A minibinder against a carboxymuconolactone decarboxylase-like protein

A methionine, its side chain flexible and hydrophobic, sits on one helix of the site studied here, with a second methionine a turn further along. Nearby, a short loop runs between helical stretches rich in lysine and glutamate. The target was a carboxymuconolactone decarboxylase-like domain-containing protein from Clostridia, possibly just one domain of it.

Target sequence: MDFKEMMENFKKENGEIPKPLELLGQLDESLVVNHMTDMMFTYSKEAIPQKYKVLIALSAAIALGSQPCILNYTMRAKMAGASVQEIMEAFAIAKFSKAGTTLSSSLPALEWLVNNK

Starting 94-residue minibinder: GRADDYTPTLNIYQYDDPDELDVVVSYNDKKDGKEAAMVLIRLYRDGDDWEAYAMVFKNVNVDLDEDEREDLIEDALDLAEAELLRTLGIKIKR

In silico complex, binder last:
């Protein structure tokens, strides 16, 4: 599938093309084709139902701190049939995962404090 | 379905980056009140104007063909254009 066909298929399924992909396509179409092929492959896997794939993506967006991605995947999760309660659990998991990172990243400071009471 | 089969609800989302904002238009089926689709309009500031770009997210139980998706996008852009100008003085590049 070439770049033009891929962009037409994306528009058909999703609407307009995200601006970062549109700009990347003007610079290197092959990077967009590879990215879109990977996306289609990723979301074609069947072990995790689509609702939960989107909830995993939402949790990743929350952990990365992207406000537009958080909104996007929240909407996609709701459209995929996720309840508000399921979405809030994904949020809680992502929030707690970040808390664990905060603790471990503090290790040098905690160690210094222990050694310098 | 087409835009006039749905009741639209519009919300504006502003972010920490002042050069980005989103408008979401939710479309509820008039027949049963169920949420059928959303149009996400993502805006990026381009000088004095804002470039708009839209995506449709449909409920898994709803089928929308290409013409129906384009109809919802145009309806949502019309609604967003009017509301952004009215509330924020923003003019979108169409």
């Amino acid at each position: 599938m070439d770049f033009k066909e891929m962009m037409e298929n994306f528009k058909k399924e999703n609407g307009e093309i995200p601006k970062p992909l549109e700009l990347l396509g003007q610079l290197d179409e092959s990077l967009v084709v590879n990215h879109m092929t990977d996306m289609m492959f990723t979301y074609s896997k069947e072990a995790i139902p689509q609702k939960y794939k989107v909830l995993i993506a939402l949790s990743a967006a929350i952990a990365l701190g992207s406000q537009p991605c958080i909104l996007n995947y929240t909407m996609r999760a709701k459209m995929a049939g996720a309840s508000v309660q399921e979405i809030m659990e994904a949020f809680a998991i992502a929030k707690f995962s970040k808390a664990g990172t905060t603790l471990s990243s503090s290790l040098p400071a905690l160690e210094w404090l222990v050694n310098n009471k | 379905g087409r835009a006039d089969d749905y009741t639209p609800t519009l919300n504006i989302y502003q972010y920490d980056d002042p050069d980005e904002l989103d408008v979401v238009v939710s479309y509820n089926d008039k027949k049963d009140g169920k949420e059928a689709a959303m149009v996400l309009i993502r805006l990026y500031r381009d000088g004095d104007d804002w470039e708009a770009y839209a995506m449709v997210f449909k409920n898994v139980n709803v089928d929308l063909d290409e013409d129906e998706r384009e109809d919802l996008i145009e309806d949502a852009l019309d609604l967003a254009e009017a509301e952004l100008l009215r509330t924020l003085g923003i003019k979108i590049k169409r």

Every structure and binding outcome here came from computation rather than experiment. Each variant was made from the parent, the best design up to that point, and compared with it. Swaps always refer to the binder. The first parent was the starting design, which could not be placed on the target with confidence.

Engineered into the parent, Y15I+E20Q left predicted binding about the same. I15, in a binder loop, rested against target Q67, while Q20 in the second strand found no lasting partner. With no reliable starting pose there were no old contacts to compare, and the swaps were not kept.

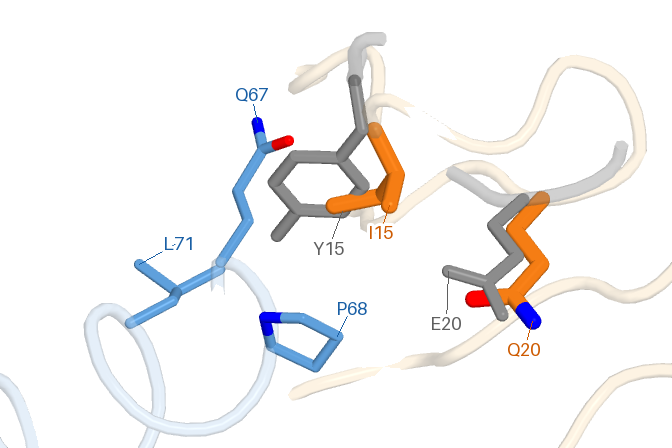
Y15I+E20Q near target Q67, P68 and L71, with old side chains in gray, new ones in orange and target residues in blue. The close-ups each come from a single predicted structure, whose polar contacts are dashed; some don't hold up in repeat predictions, and the text doesn't count them.

The entry for R42M+I73H showed essentially no predicted change from the parent. H73, on the binder's helix, lay against target E16 and hydrogen-bonded to it, whereas M42 in the third strand held no consistent contact. This local pairing was apparently not enough, and the parent stayed.

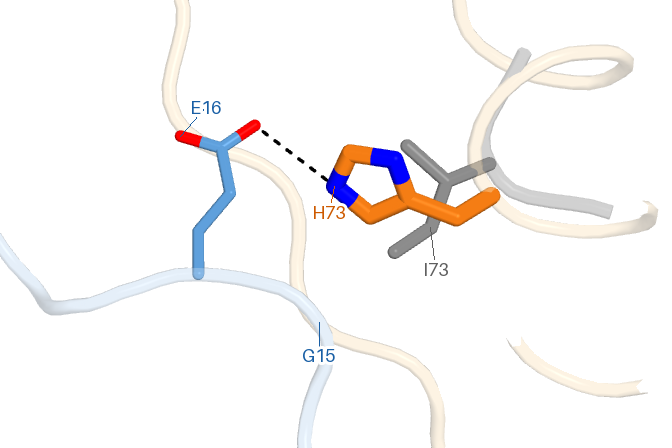
I73H beside target G15 and E16.

Swapping in P8G+R69K gave a stronger predicted binder. K69, on the helix, formed a salt bridge with target E13 and hydrogen-bonded to the backbone of K12 and E13, suiting a lysine's positive charge and flexible reach. G8 had no stable target contact, though removing a proline may have relaxed the first strand. Their effects could not be separated, and both entered the parent.

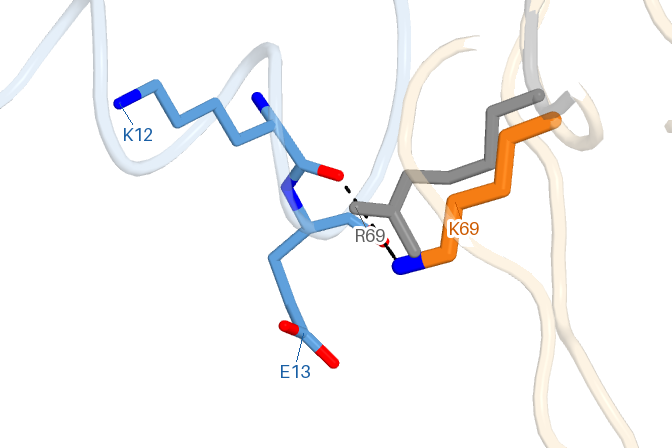
R69K beside target K12 and E13.

From what the model said, D22S+V60K likely enhanced binding. In the second strand, D22 had packed against target L71, which S22 only grazed. In a loop, V60 had made a backbone hydrogen bond with target M79 and leaned on A80, and K60 hardly reached either. The gain may have come from a resettling of the sheet: binder L40, R42 and M55 now met target N72, P68 and N14, respectively, although R42 lost its hydrogen bond to the P68 backbone. Both swaps were carried forward.

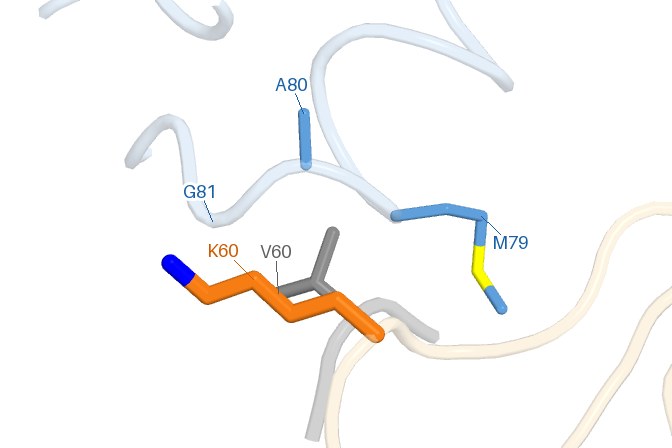
V60K near target M79, A80 and G81.

As far as predicted binding went, V24A+V56I was beneficial. A24 in the second strand still touched target M75, and I56 in the fourth kept the valine's packing and backbone hydrogen bond with target N14. Elsewhere, binder Y13 gained contact with M75 and K60 settled onto target A80, while binder M38 left target M79. The smaller alanine perhaps made room for the tyrosine to reach the methionine. This variant became the parent.

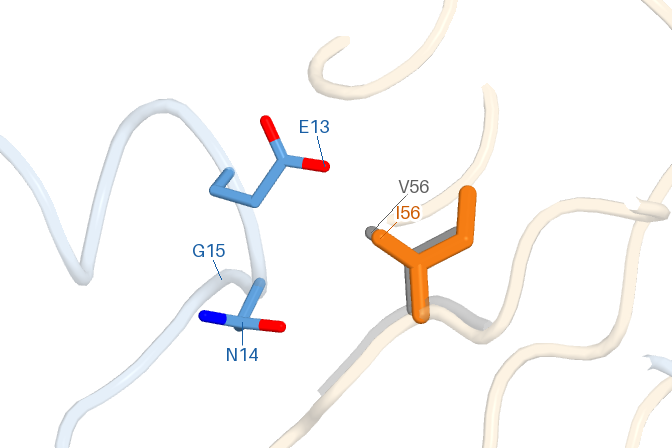
V56I beside target E13, N14 and G15.

Built into the parent, E20A+A36D loosened predicted binding. E20 in the second strand had only brushed target P68, and A20 lost even that. Position 36, in the third strand, remained at the fringe of target M79. The clearer change was at binder K60, which lost its backbone hydrogen bond with M79 and its packing on A80. An aspartate near this hydrophobic patch may have displaced the loop. The pair was dropped.

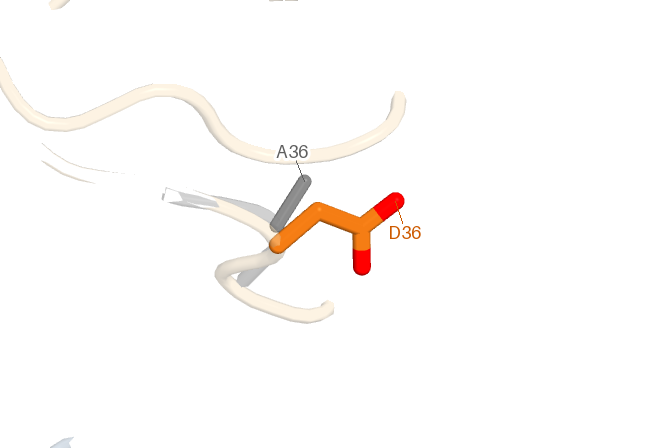
A36D, with no target residue close enough to be drawn.

The entry for N28V+Y53R was a predicted improvement on the parent. In the fourth strand, Y53 had lain against target P18 and K19 and hydrogen-bonded to E22. R53 kept the K19 packing, formed a salt bridge with E22 and hydrogen-bonded to the backbone of target I17. Arginine's long stem and broad, charged tip suit that mix of partners. Position 28 made no lasting contact either way, but valine favors strands and may have helped the fold. Both swaps were kept.

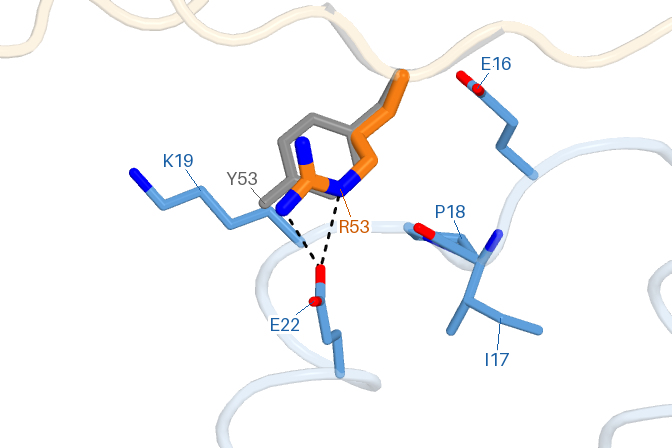
Y53R among target E16, I17, P18, K19 and E22.

Swapping in S22D+R53Y left a weaker predicted binder. The returning tyrosine packed on target P18, K19 and E22, but offered E22 a hydrogen bond in place of the salt bridge and missed the I17 backbone. D22 skimmed target P68 and L71, much as the serine had skimmed L71. The lost arginine contacts were a plausible cause, though the aspartate may have contributed. The parent stood.

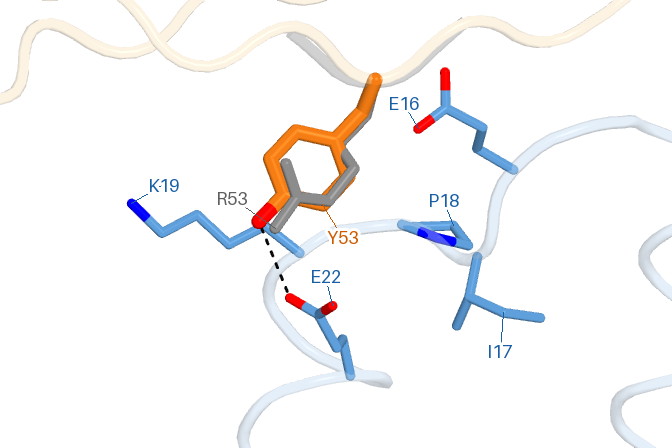
R53Y among target E16, I17, P18, K19 and E22.

According to the model, Y44F+R53T likely diminished binding. Y44 in the third strand had packed against target K19, and without its hydroxyl the ring no longer stayed in contact. The short, neutral T53 touched only target E16, giving up I17, K19 and E22. Both swaps withdrew from the same patch, and neither was retained.

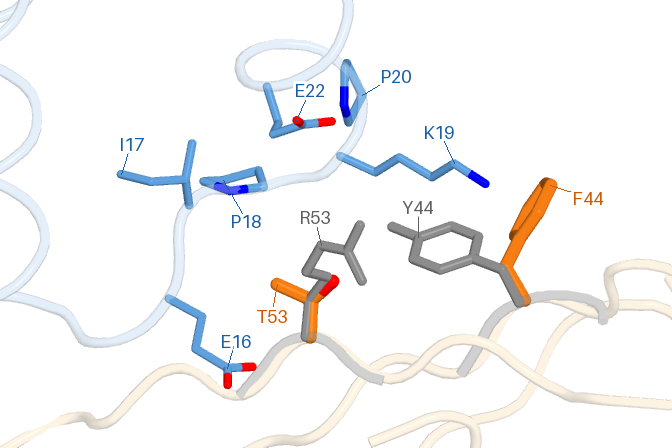
Y44F+R53T near target E16, I17, P18, K19, P20 and E22.

For predicted binding, E70K+D71A was roughly neutral. Neither of these binder helix positions engaged the target consistently, before or after, which probably explains why reversing one charge and removing another mattered so little. The parent was unchanged.

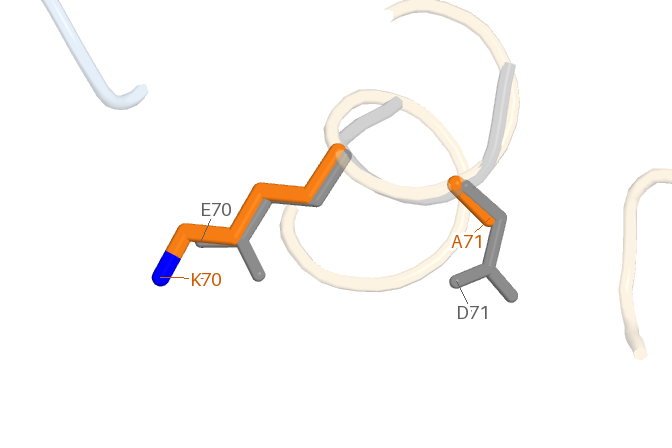
E70K+D71A, with no target residue near enough to appear.

Introduced into the parent, R53Y+K60I greatly loosened predicted binding. Y53 again packed on target P18 and K19 and hydrogen-bonded to E22, without the arginine's salt bridge or I17 bond. I60 preserved the lysine's contacts with target M79 and A80. On the binder's helix, E66 came close to the like-charged target E13, and K69 lost its hydrogen bond to the E13 backbone. That repulsion may have deepened the loss, but the contacts did not show which swap caused it. Both were discarded.

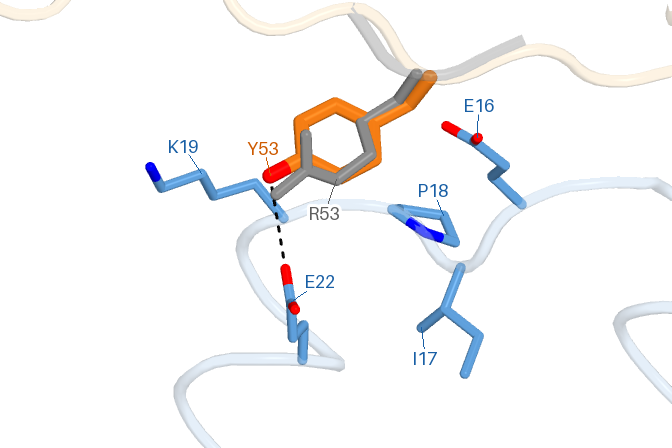
R53Y with target E16, I17, P18, K19 and E22 around it.

The entry for A24M+E35S was a large predicted regression from the parent. M24 still touched target M75, but binder Y13 lost that residue and binder F57 lost both M75 and M79, suggesting that the longer side chain crowded out the rings. In a loop, E35 had formed a salt bridge with target K78 and packed on M79, whereas the short, uncharged S35 merely grazed M79. Binder N59 gained contact with M79, evidently too little to compensate. The pair was set aside.

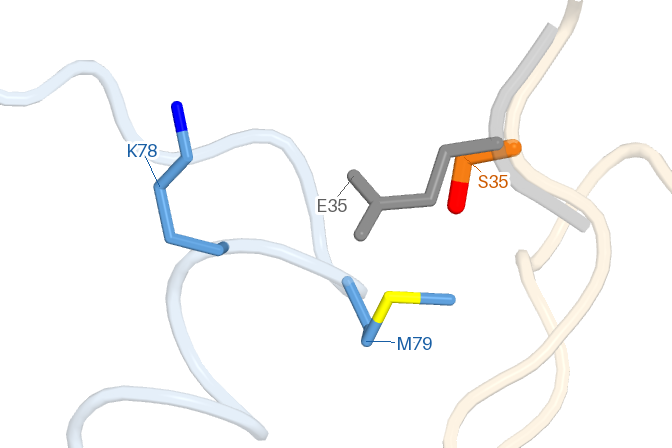
E35S near target K78 and M79.

Swapping in F57Y+K69R produced a weaker predicted binder. F57, in the fourth strand, had spanned target N72, M75, R76 and M79. Y57 hydrogen-bonded to N72 and kept R76 and M79 but left M75, perhaps drawn aside by its hydroxyl. R69 bonded to the backbone of target K12, yet lacked the lysine's hydrogen bond and salt bridge with E13. Binder M55 picked up target P18, but these seemingly conservative swaps were not kept.

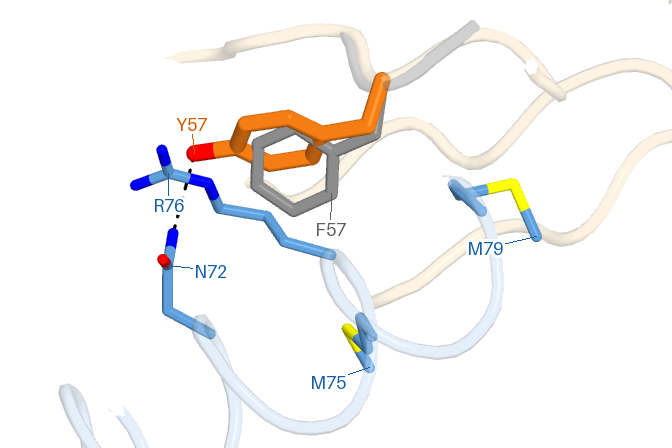
F57Y among target N72, M75, R76 and M79.

From what the model said, A54K+L77S likely diminished binding severely, and the binder could no longer be placed reliably. A54 in the fourth strand had used its backbone to hydrogen-bond with target E16, including the E16 backbone, while L77 on the helix had scarcely reached that residue. A long lysine may have obstructed this close approach, or the serine may have undermined packing between helix and sheet. There was no dependable pose to distinguish these explanations, and the parent remained.

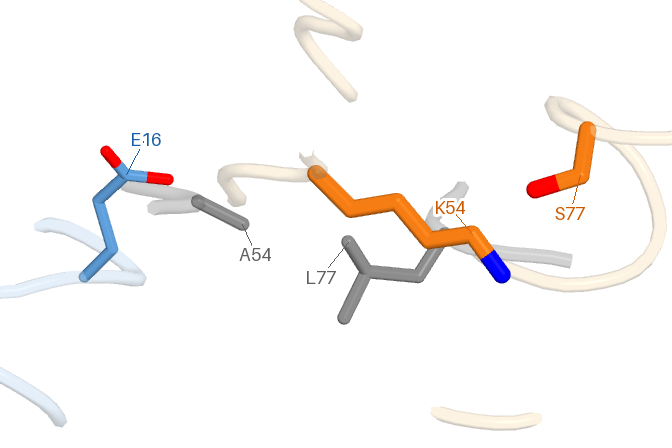
A54K+L77S near target E16.

In terms of predicted binding, Y15M+R53F was strongly detrimental. The loop residue Y15 had covered target Q67 and P68, but M15 reached only P68. F53 kept the packing on target K19 and had no polar group to offer I17 or E22. Binder Y13 also came off target M75, and binder M55 off N14, so the loss appeared to spread across the sheet. Neither swap went forward.

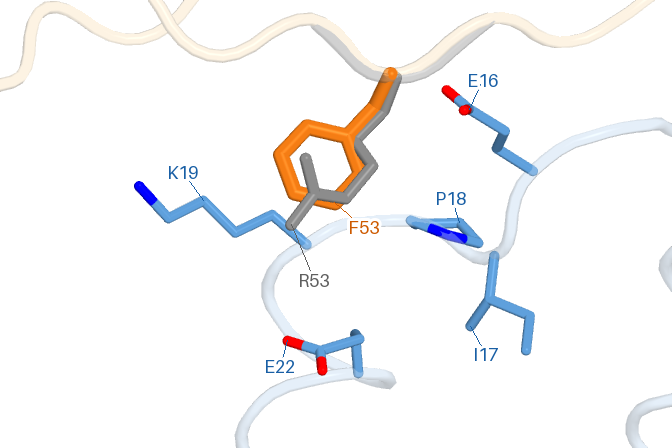
R53F among target E16, I17, P18, K19 and E22.

Engineered into the parent, A24L+M55L sharply loosened predicted binding. L55 in the fourth strand kept the methionine's contacts with target F10 and N14 and added P18. L24 touched target M75 as the alanine had, but binder Y13 again lost M75, and binder F57 lost target N72. The resemblance to the A24M variant pointed to crowding at position 24, without clearing L55. Both were dropped.

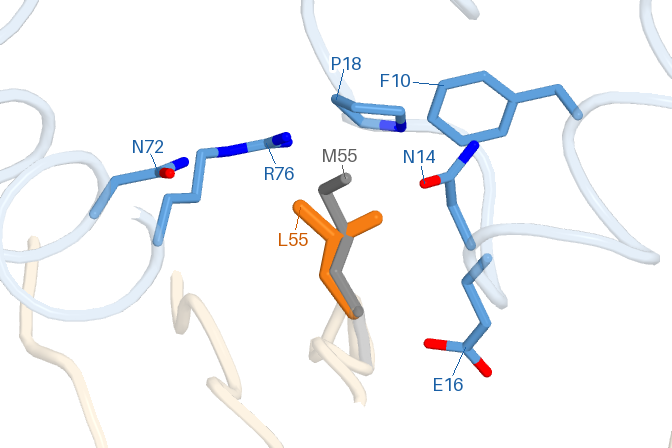
M55L near target F10, N14, E16, P18, N72 and R76.

The entry for E51R+R53K was a predicted regression from the parent. E51 in the fourth strand had formed a salt bridge with target K19, and R51, now sharing the lysine's charge, found no stable partner. K53 made salt bridges with target E16 and E22 and packed on E16, but lost K19 and the I17 backbone. Binder M55 also left target N14. A positive charge at 53 was thus not enough in this pairing, and the parent stood.

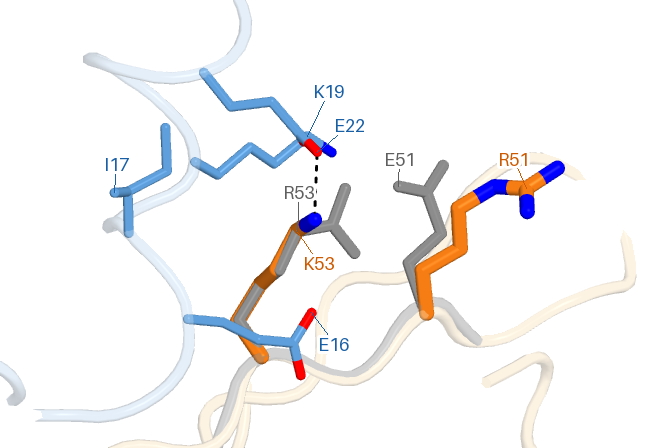
E51R+R53K near target E16, I17, K19 and E22.

The best design overall was the parent formed by N28V+Y53R, carrying P8G+D22S+V24A+N28V+Y53R+V56I+V60K+R69K relative to the start. It was predicted to bind far better than the starting design, with a confidently modelled interface.

Final sequence: GRADDYTGTLNIYQYDDPDELSVAVSYVDKKDGKEAAMVLIRLYRDGDDWEARAMIFKNKNVDLDEDEKEDLIEDALDLAEAELLRTLGIKIKR

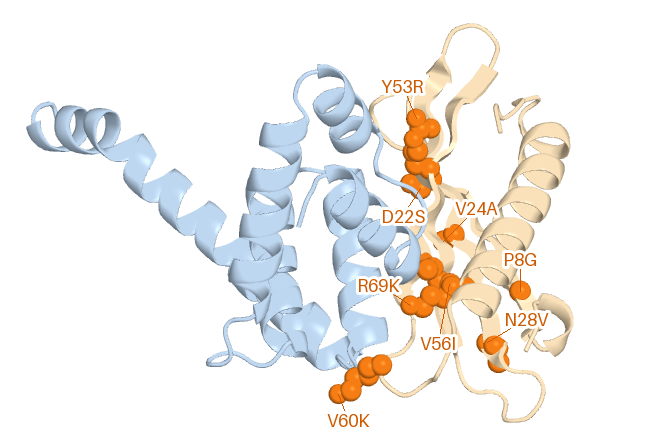
The whole final complex, with the target in pale blue, the binder in pale orange and side chains that differ from the start as orange spheres.

The predictions favored a binder that laid its fourth strand along target N14 and E16, with backbone hydrogen bonds from A54 and I56 and with M55 against target F10 and N14. They favored a hydrophobic cover for target M75, made of binder Y13, M38, L40 and F57 together with a small A24. F57 also reached target M79, where the backbone of binder K60 held on, and the ring of binder Y15 covered target Q67 and P68.

Around that cover, the predictions favored matched charges: binder R53 for target E22 and the I17 backbone, E51 for K19 with Y44 packed alongside, E35 for K78, and K69 for E13. They disfavored variants with bulk at binder position 24, a tyrosine at 57 paired with an arginine at 69, a lysine at 54 paired with a serine at 77, or any tested replacement for R53. Because swaps always came in pairs, these preferences remained inferences, best supported at positions 24 and 53, where the pattern recurred with different partners.